User: A tryptophan sits on a helix near the end of my target, a peptidase S11 D-alanyl-D-alanine carboxypeptidase A N-terminal domain-containing protein from Bacillaceae. How does this 69-residue minibinder meet it?

Target: MNAKAKQLNLSNETHFVNATGLPNAQQQESKMTAFDVATLAQHLLKTYPEVLDITKLTNYTLSYNGATKMTTNKMLDTSNDELYFQGIDGLKTGFTNEAGYCFTGTAKQGENRLLSVVMGTNEDTKRFIETKNIFIWM

Starting binder: QYRPIRFRAADVLREYAEAPPSDADARALRVLRRKRPDVDKVGPDVQVVGLVIRETPNPADDELVLFVR

Modelled complex:
């Protein structure tokens, strides 16, 4: 039986706050399920929809020091046919050794908005591949 | 690869938010089993790969889909 898959999925919750990269006012490690992350992201986008004007950019130059930040969201790269998804505009990557690679994805599709949570992949690009597969299914 | 389990988002998210605090995996599984009783029959090997919410212009039509393997 696939006891490994059960162990990997159900135990990743403990480190989710740091691995998701989403804002956390407490700055404490706590368990978050994919449901919790999705709910937080929905609230963030309802309250501060302008965050997507930043997260949709492939790079952004900080005005206070002139530094250019490159996005970690590889689904924004239009030259990467494997990972690019039309309509992608966010939201946040995260990683810890304990939680693995996580991605909270957002995309606009007509009048609909997609919001996804993929947690605990063992490779950097796998979180984006899984998100794209999920978005295509939708 | 993935098996989608579709819910109306309001049905699942509200119940999940109102459920008593507990081990978060146990909380998620209780909500899932209540909305889809057949999930228990897949056994302990169910792995949640991802979660997606589709928001529509009418929030009552919002969907939540779990992808499992």
């Amino acid at each position: 039986m696939n006891a490994k898959a059960k162990q990997l999925n159900l135990s990743n919750e403990t480190h989710f706050v740091n691995a998701t990269g989403l804002p956390n006012a407490q700055q404490q490690e706590s368990k978050m399920t994919a449901f919790d992350v999705a709910t937080l992201a929905q609230h963030l986008l309802k309250t501060y929809p302008e965050v997507l004007d930043i997260t949709k950019l492939t790079n952004y130059t900080l005005s206070y020091n002139g530094a250019t930040k490159m996005t970690t969201n590889k689904m924004l790269d239009t030259s990467n046919d494997e990972l690019y998804f039309q309509g992608i505009d966010g939201l946040k990557t995260g990683f810890t050794n304990e939680a693995g690679y996580c991605f909270t994805g957002t995309a606009k599709q007509g009048e609909n908005r997609l919001l996804s949570v993929v947690m605990g992949t063992n490779e950097d690009t796998k979180r984006f591949i899984e998100t794209k597969n999920i978005f295509i299914w939708m | 690869q993935y098996r989608p389990i579709r819910f109306r988002a309001a049905d699942v998210l509200r119940e999940y938010a109102e459920a008593p605090p507990s081990d978060a995996d146990a909380r998620a599984l209780r909500v899932l089993r209540r909305k889809r009783p057949d999930v228990d029959k897949v056994g302990p090997d169910v792995q949640v790969v991802g979660l997606v919410i589709r928001e529509t212009p009418n929030p009552a039509d919002d969907e939540l889909v779990l992808f499992v393997r």

Reply: All structures and binding outcomes here come from computation, and none is measured. Binder P4, R6, V65 and F67 surround that tryptophan, W137. The binder's second strand pairs with target R113, L115 and V117 through backbone hydrogen bonds, while its helices cover target F35.

User: What does P4A, in the binder's first strand, do?

Reply: It outperforms the starting design in silico and is carried forward. Alanine rests against target W137 as proline did, and binder Y2 gains a hydrogen bond to target N133 and packing on I134. Removing the proline ring may let this end of the chain settle closer.

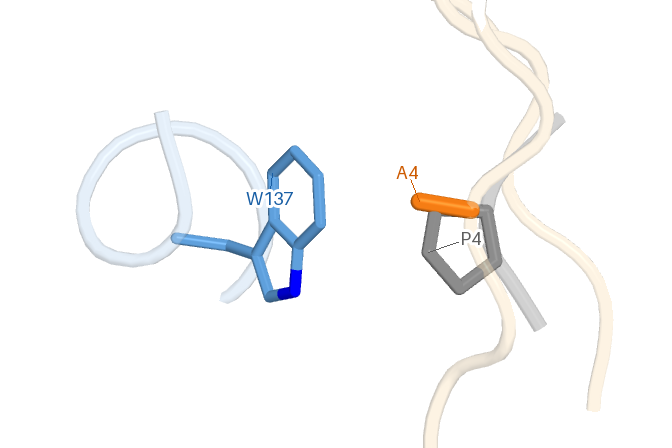
P4A beside target W137, with the old side chain gray, the new one orange and target residues blue. Each close-up shows one of several predicted models, with close polar atoms joined by dashes; some don't hold up in repeat predictions, and the text doesn't count them.

User: And V46A, in a binder loop?

Reply: It ties with the best design so far by the score, so it is not kept. Neither side chain steadily touches the target. The pose shifts and binder Y2 leaves target I134, at no evident cost.

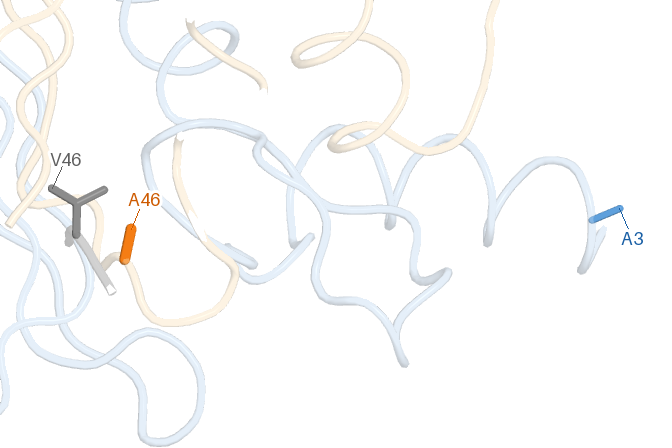
V46A with target A3.

User: What about I53F, in the second strand?

Reply: This candidate is inferior by the score and is dropped. Phenylalanine retains the backbone bond to target L115 and adds packing on Q42, but binder E55 loses its hydrogen bond to Q42, and Y2 its bond to target N133. Those losses may outweigh the added packing.

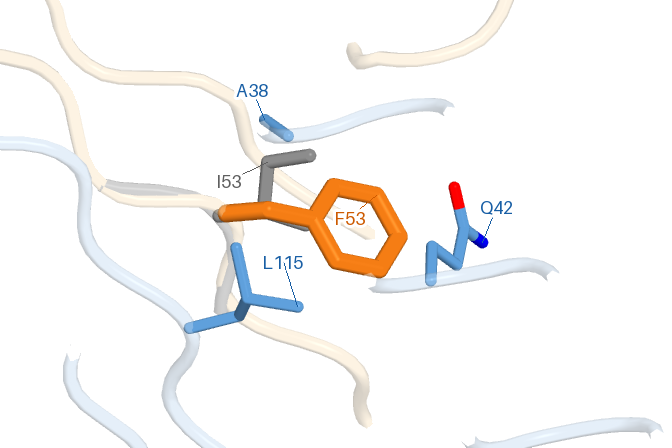
I53F with target A38, Q42 and L115.

User: How does V46E compare?

Reply: It performs about the same in silico and is not adopted. Glutamate finds no steady partner either, though binder Y2 loses its bond to target N133. This loop position seems to tolerate both a smaller and a charged residue.

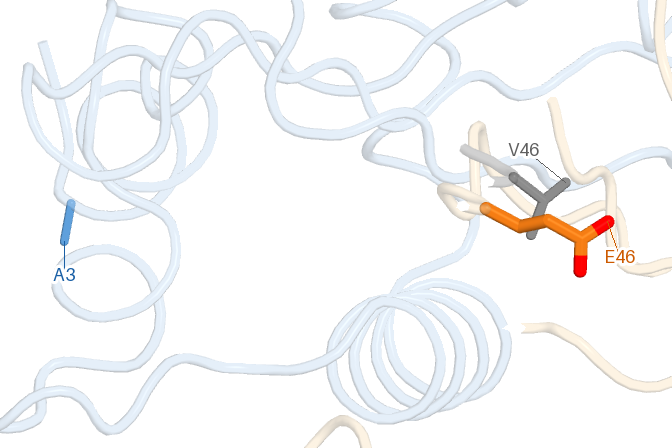
V46E with target A3.

User: What happens with E55V, just past the second strand?

Reply: The score is essentially unchanged, and E55 stays. Valine gives up the hydrogen bond to target Q42 but packs against R113 and preserves the backbone bond to it. Glutamate's side-chain bond therefore looks replaceable.

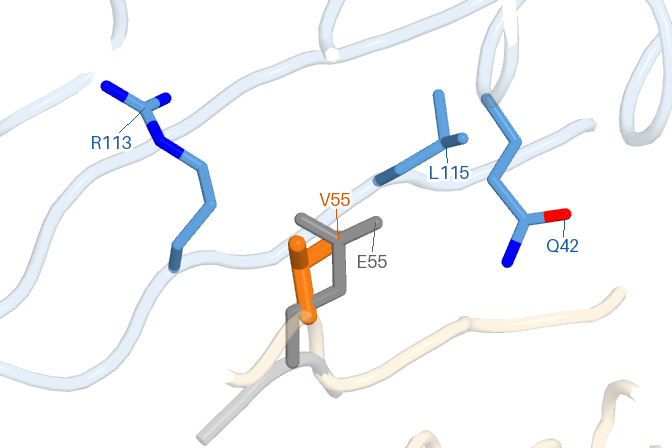
E55V with target Q42, R113 and L115.

User: And V48P, in that strand?

Reply: It comes out level in silico and is set aside. Valine only grazes target Q7, and proline has no lasting contact in a shifted pose, so there is probably little to lose.

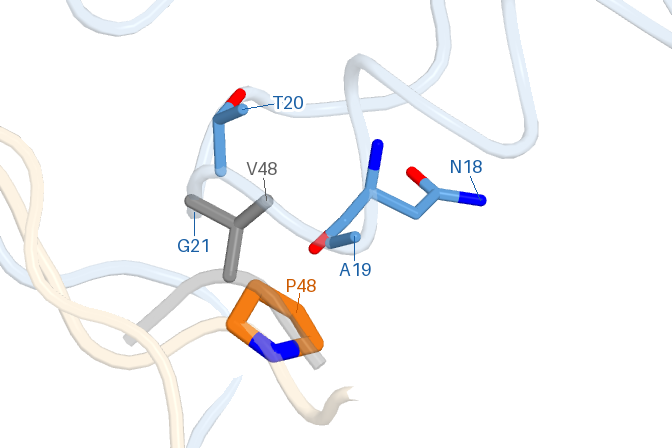
V48P with target N18, A19, T20 and G21, the old binder overlaid on the new pose.

User: What about R6Q in the first strand with V52L in the second?

Reply: The pair underperforms badly in silico and is rejected. Glutamine scarcely reaches target W137, where arginine packed. Leucine keeps target I134, F135 and M138 but loses valine's contacts with L114 and S116, and the pose moves. Valine's branched shape generally suits strands, but either substitution could be responsible.

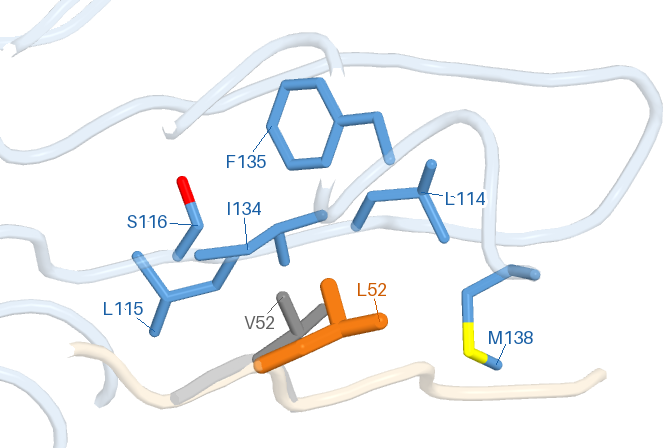
V52L with target L114, L115, S116, I134, F135 and M138.

User: What does E55K do?

Reply: It is far inferior by the score and is discarded. Glutamate bonds to target Q42 and, through its backbone, R113; with lysine, the binder cannot be placed reliably. Since neutral valine is tolerated, a positive charge beside R113 is a plausible culprit.

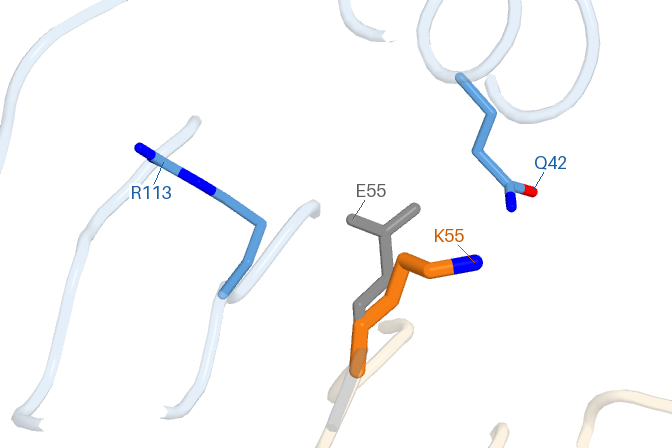
E55K with target Q42 and R113.

User: And Y16P, in the first helix?

Reply: It roughly matches the best design so far in silico and is not retained. Tyrosine hydrogen-bonds to target T33 and D36 and packs on F35, whereas proline, which tends to disrupt helices, holds no contact in the altered pose. The contacts do not explain the tie.

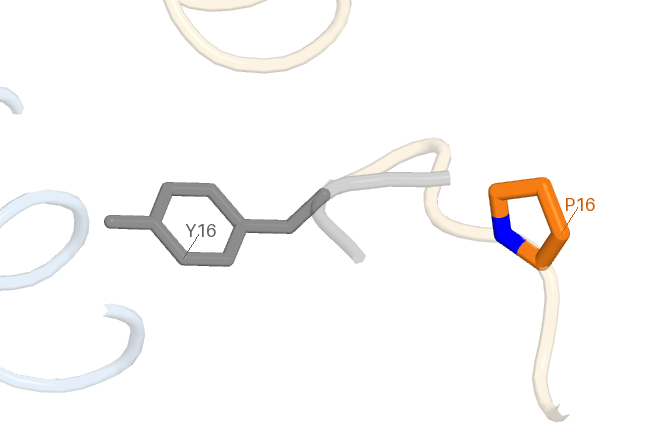
Y16P, the old binder overlaid on the new pose, with no target residue near enough to draw.

User: How does V39Y fare, in the third helix?

Reply: By the score it makes no real difference, so valine stays. Neither residue engages the target consistently. Binder R69 no longer lies near the like-charged target K126, without evident benefit.

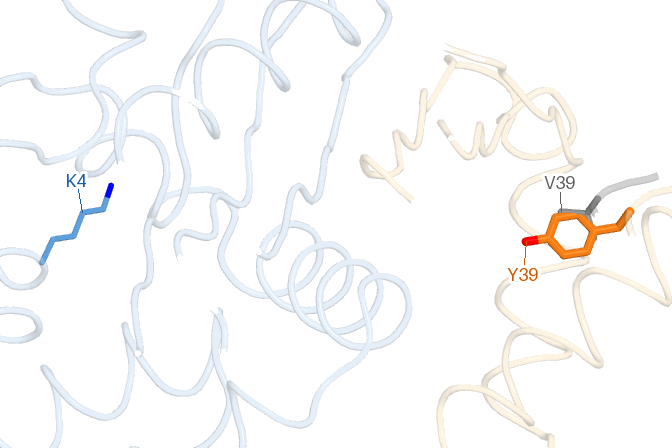
V39Y with target K4.

User: What about D38E in that helix together with I53W?

Reply: This candidate is superior by the score and becomes the best design so far. Binder position 38 makes no steady target contact either way. Tryptophan keeps the backbone bond to target L115 and spreads over A38, T39, Q42 and L115. As the pose shifts, binder Y2 reaches target W137, F7 reaches F35 and L13 reaches T39, although binder R54 and E55 lose hydrogen bonds. The broad indole may fill space that phenylalanine cannot, but neither substitution is tested alone.

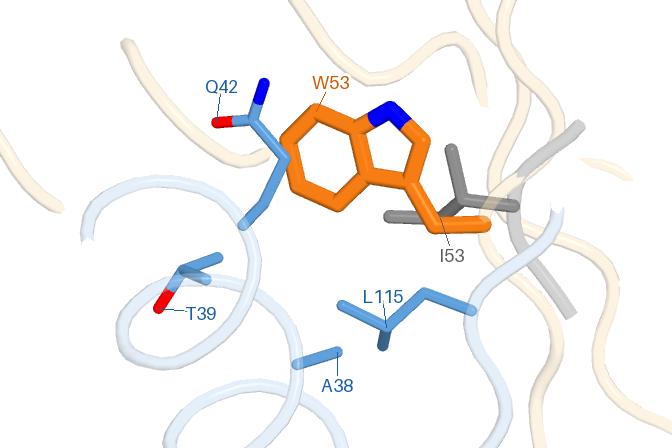
I53W with target A38, T39, Q42 and L115.

User: And D40N, also in the third helix?

Reply: It underperforms in silico and is dropped. Aspartate has no steady partner, while asparagine bonds to the backbone of target M119. However, the pose shifts, parting binder F7 from target F35 and binder L13 from target T39. The new bond apparently does not repay the rearrangement.

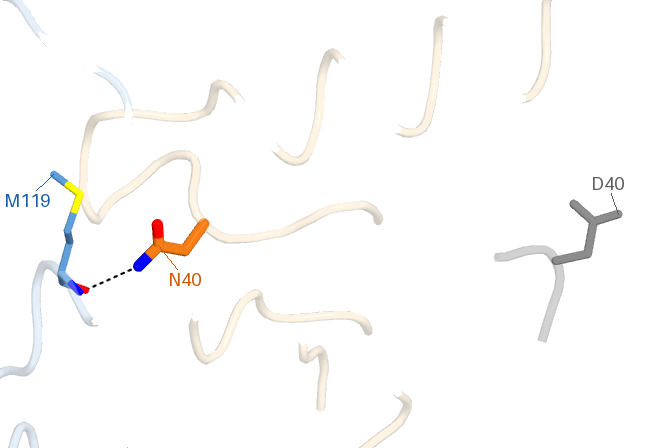
D40N with target M119, the old binder overlaid on the new pose.

User: What comes of R54E, in the second strand?

Reply: The candidate is greatly inferior by the score, so arginine stays. Both residues pack on target L114 and M138, but binder D25 loses a salt bridge to target K31, and binder F7 leaves target F35. Charge reversal may matter, though the local contacts do not explain the drop.

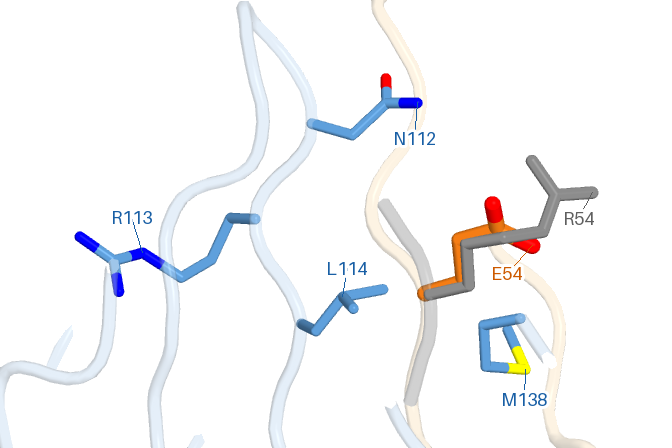
R54E with target N112, R113, L114 and M138.

User: And L32F, in the second helix?

Reply: It is inferior by the score and is not kept. Leucine packs against target L8 and L10, whereas phenylalanine finds no stable contact. The pose changes and binder Y2, F7 and L13 lose their recently gained packing, suggesting that the rigid ring fits poorly.

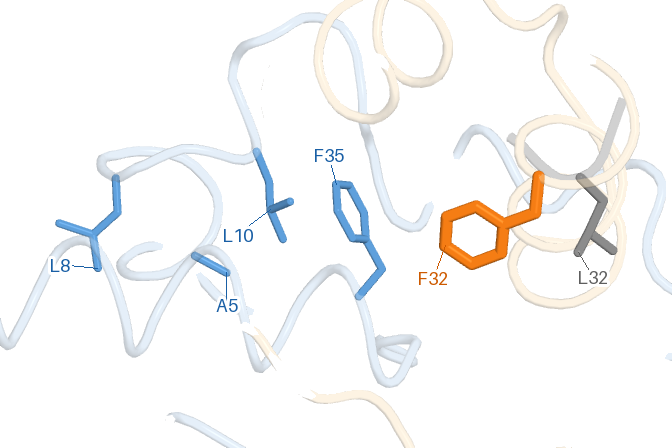
L32F with target A5, L8, L10 and F35.

User: What about its neighbor, V31M?

Reply: It underperforms by a wide margin in silico and is rejected. Valine sits against target F35, which methionine merely brushes in a shifted pose. Binder F7 also leaves that ring. A compact side chain probably lets the helix sit closer.

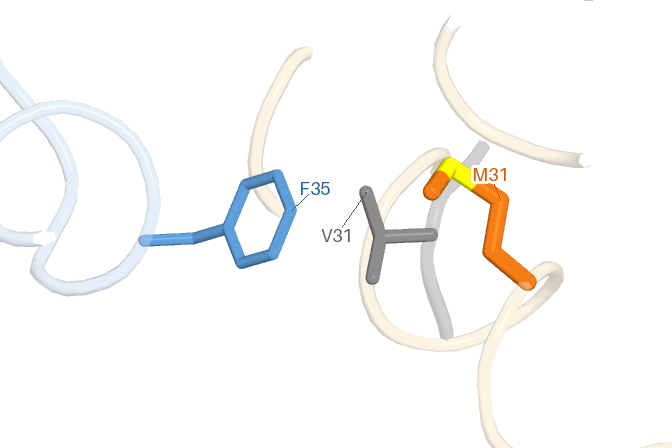
V31M with target F35.

User: How does R6W do?

Reply: By the score it is much inferior, and R6 remains. Tryptophan still packs on target W137, but the pose moves, separating binder F7 from target F35 and binder A24 from target K31. Arginine's flexible chain may cover W137 without displacing the rest.

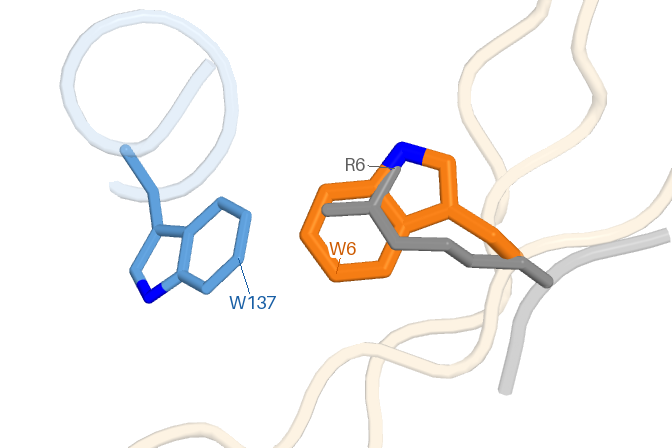
R6W with target W137.

User: And L29A, in the second helix?

Reply: It outperforms the best design so far in silico and replaces it. Leucine touches target N2, while alanine touches M1. Binder R36 also reaches target M1, L32 reaches A5 and Y16 reaches T39, though Y16 loses its bond to target T33. The smaller, helix-friendly residue may make room for the target's first residues.

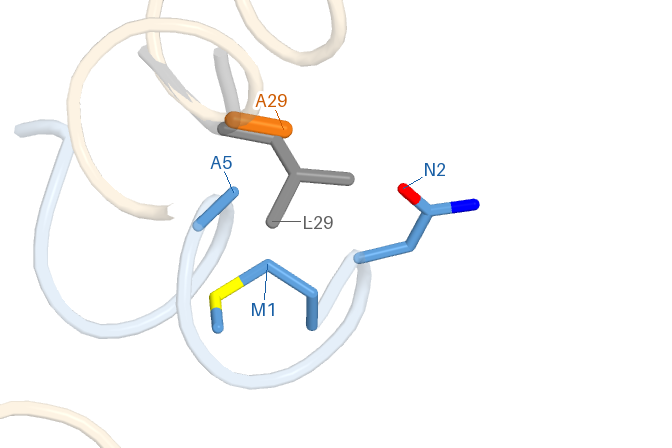
L29A with target M1, N2 and A5.

User: What about Y16M combined with A29L?

Reply: Together they underperform severely in silico and are discarded. Methionine keeps target F35 but loses tyrosine's hydrogen bonds to D36 and packing on T39. The restored leucine loses target M1, and the pose shifts. Leucine already trails alanine here, and Y16P ties in an earlier background, so methionine cannot be singled out.

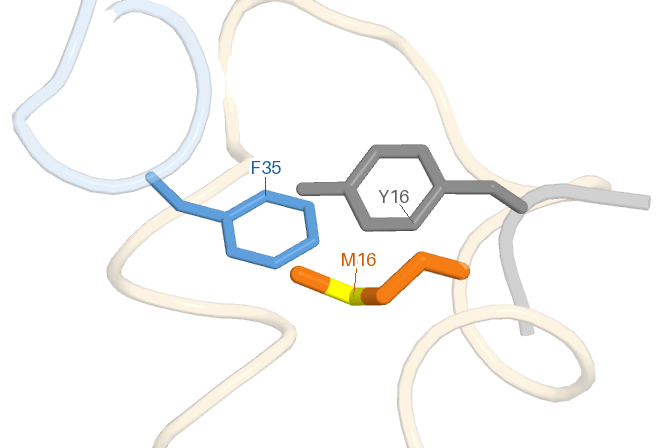
Y16M with target F35, the old binder overlaid on the new pose.

User: Which design is best overall?

Reply: The one carrying P4A, L29A, D38E and I53W. It is far superior to the start by the score, with a confidently predicted interface.

Final binder: QYRAIRFRAADVLREYAEAPPSDADARAARVLRRKRPEVDKVGPDVQVVGLVWRETPNPADDELVLFVR

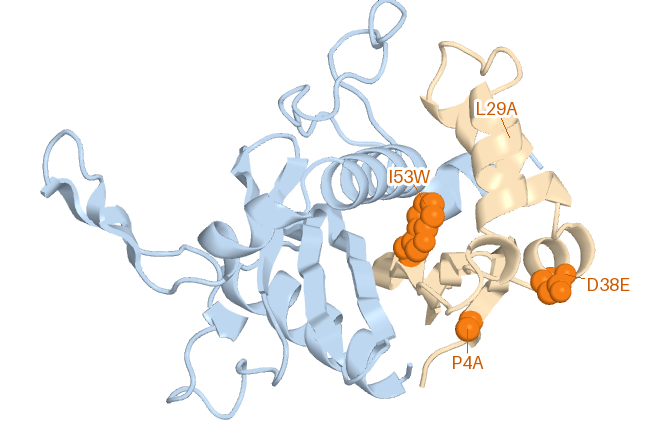
The final complex, target pale blue and binder pale orange, with side chains that differ from the start as orange spheres.

User: So what does this target want from a binder?

Reply: The predictions favor a strand paired with target R113, L115 and V117, with hydrophobic cover on both sides. On one side, binder V52 packs on target L114, I134, F135 and M138, while Y2, a small A4, a flexible R6 and F67 surround target W137. On the other, binder W53, introduced alongside E38, spans target A38, T39 and Q42, and F7, a compact V31 and an aliphatic L32 gather around target F35. Alanine suits binder position 29, beside target M1. Binder Y16 and R27 offer polar partners to target D36, and binder D25 to target K31.

The predictions disfavor lysine at binder position 55, glutamate at 54, phenylalanine at 53, asparagine at 40, the bulkier residues tried at 6, 29, 31 and 32, and R6Q paired with V52L. Binder positions 39, 46 and 48 look tolerant in the earlier pose. Above all, they favor side chains that fit while preserving the packing around both target F35 and W137.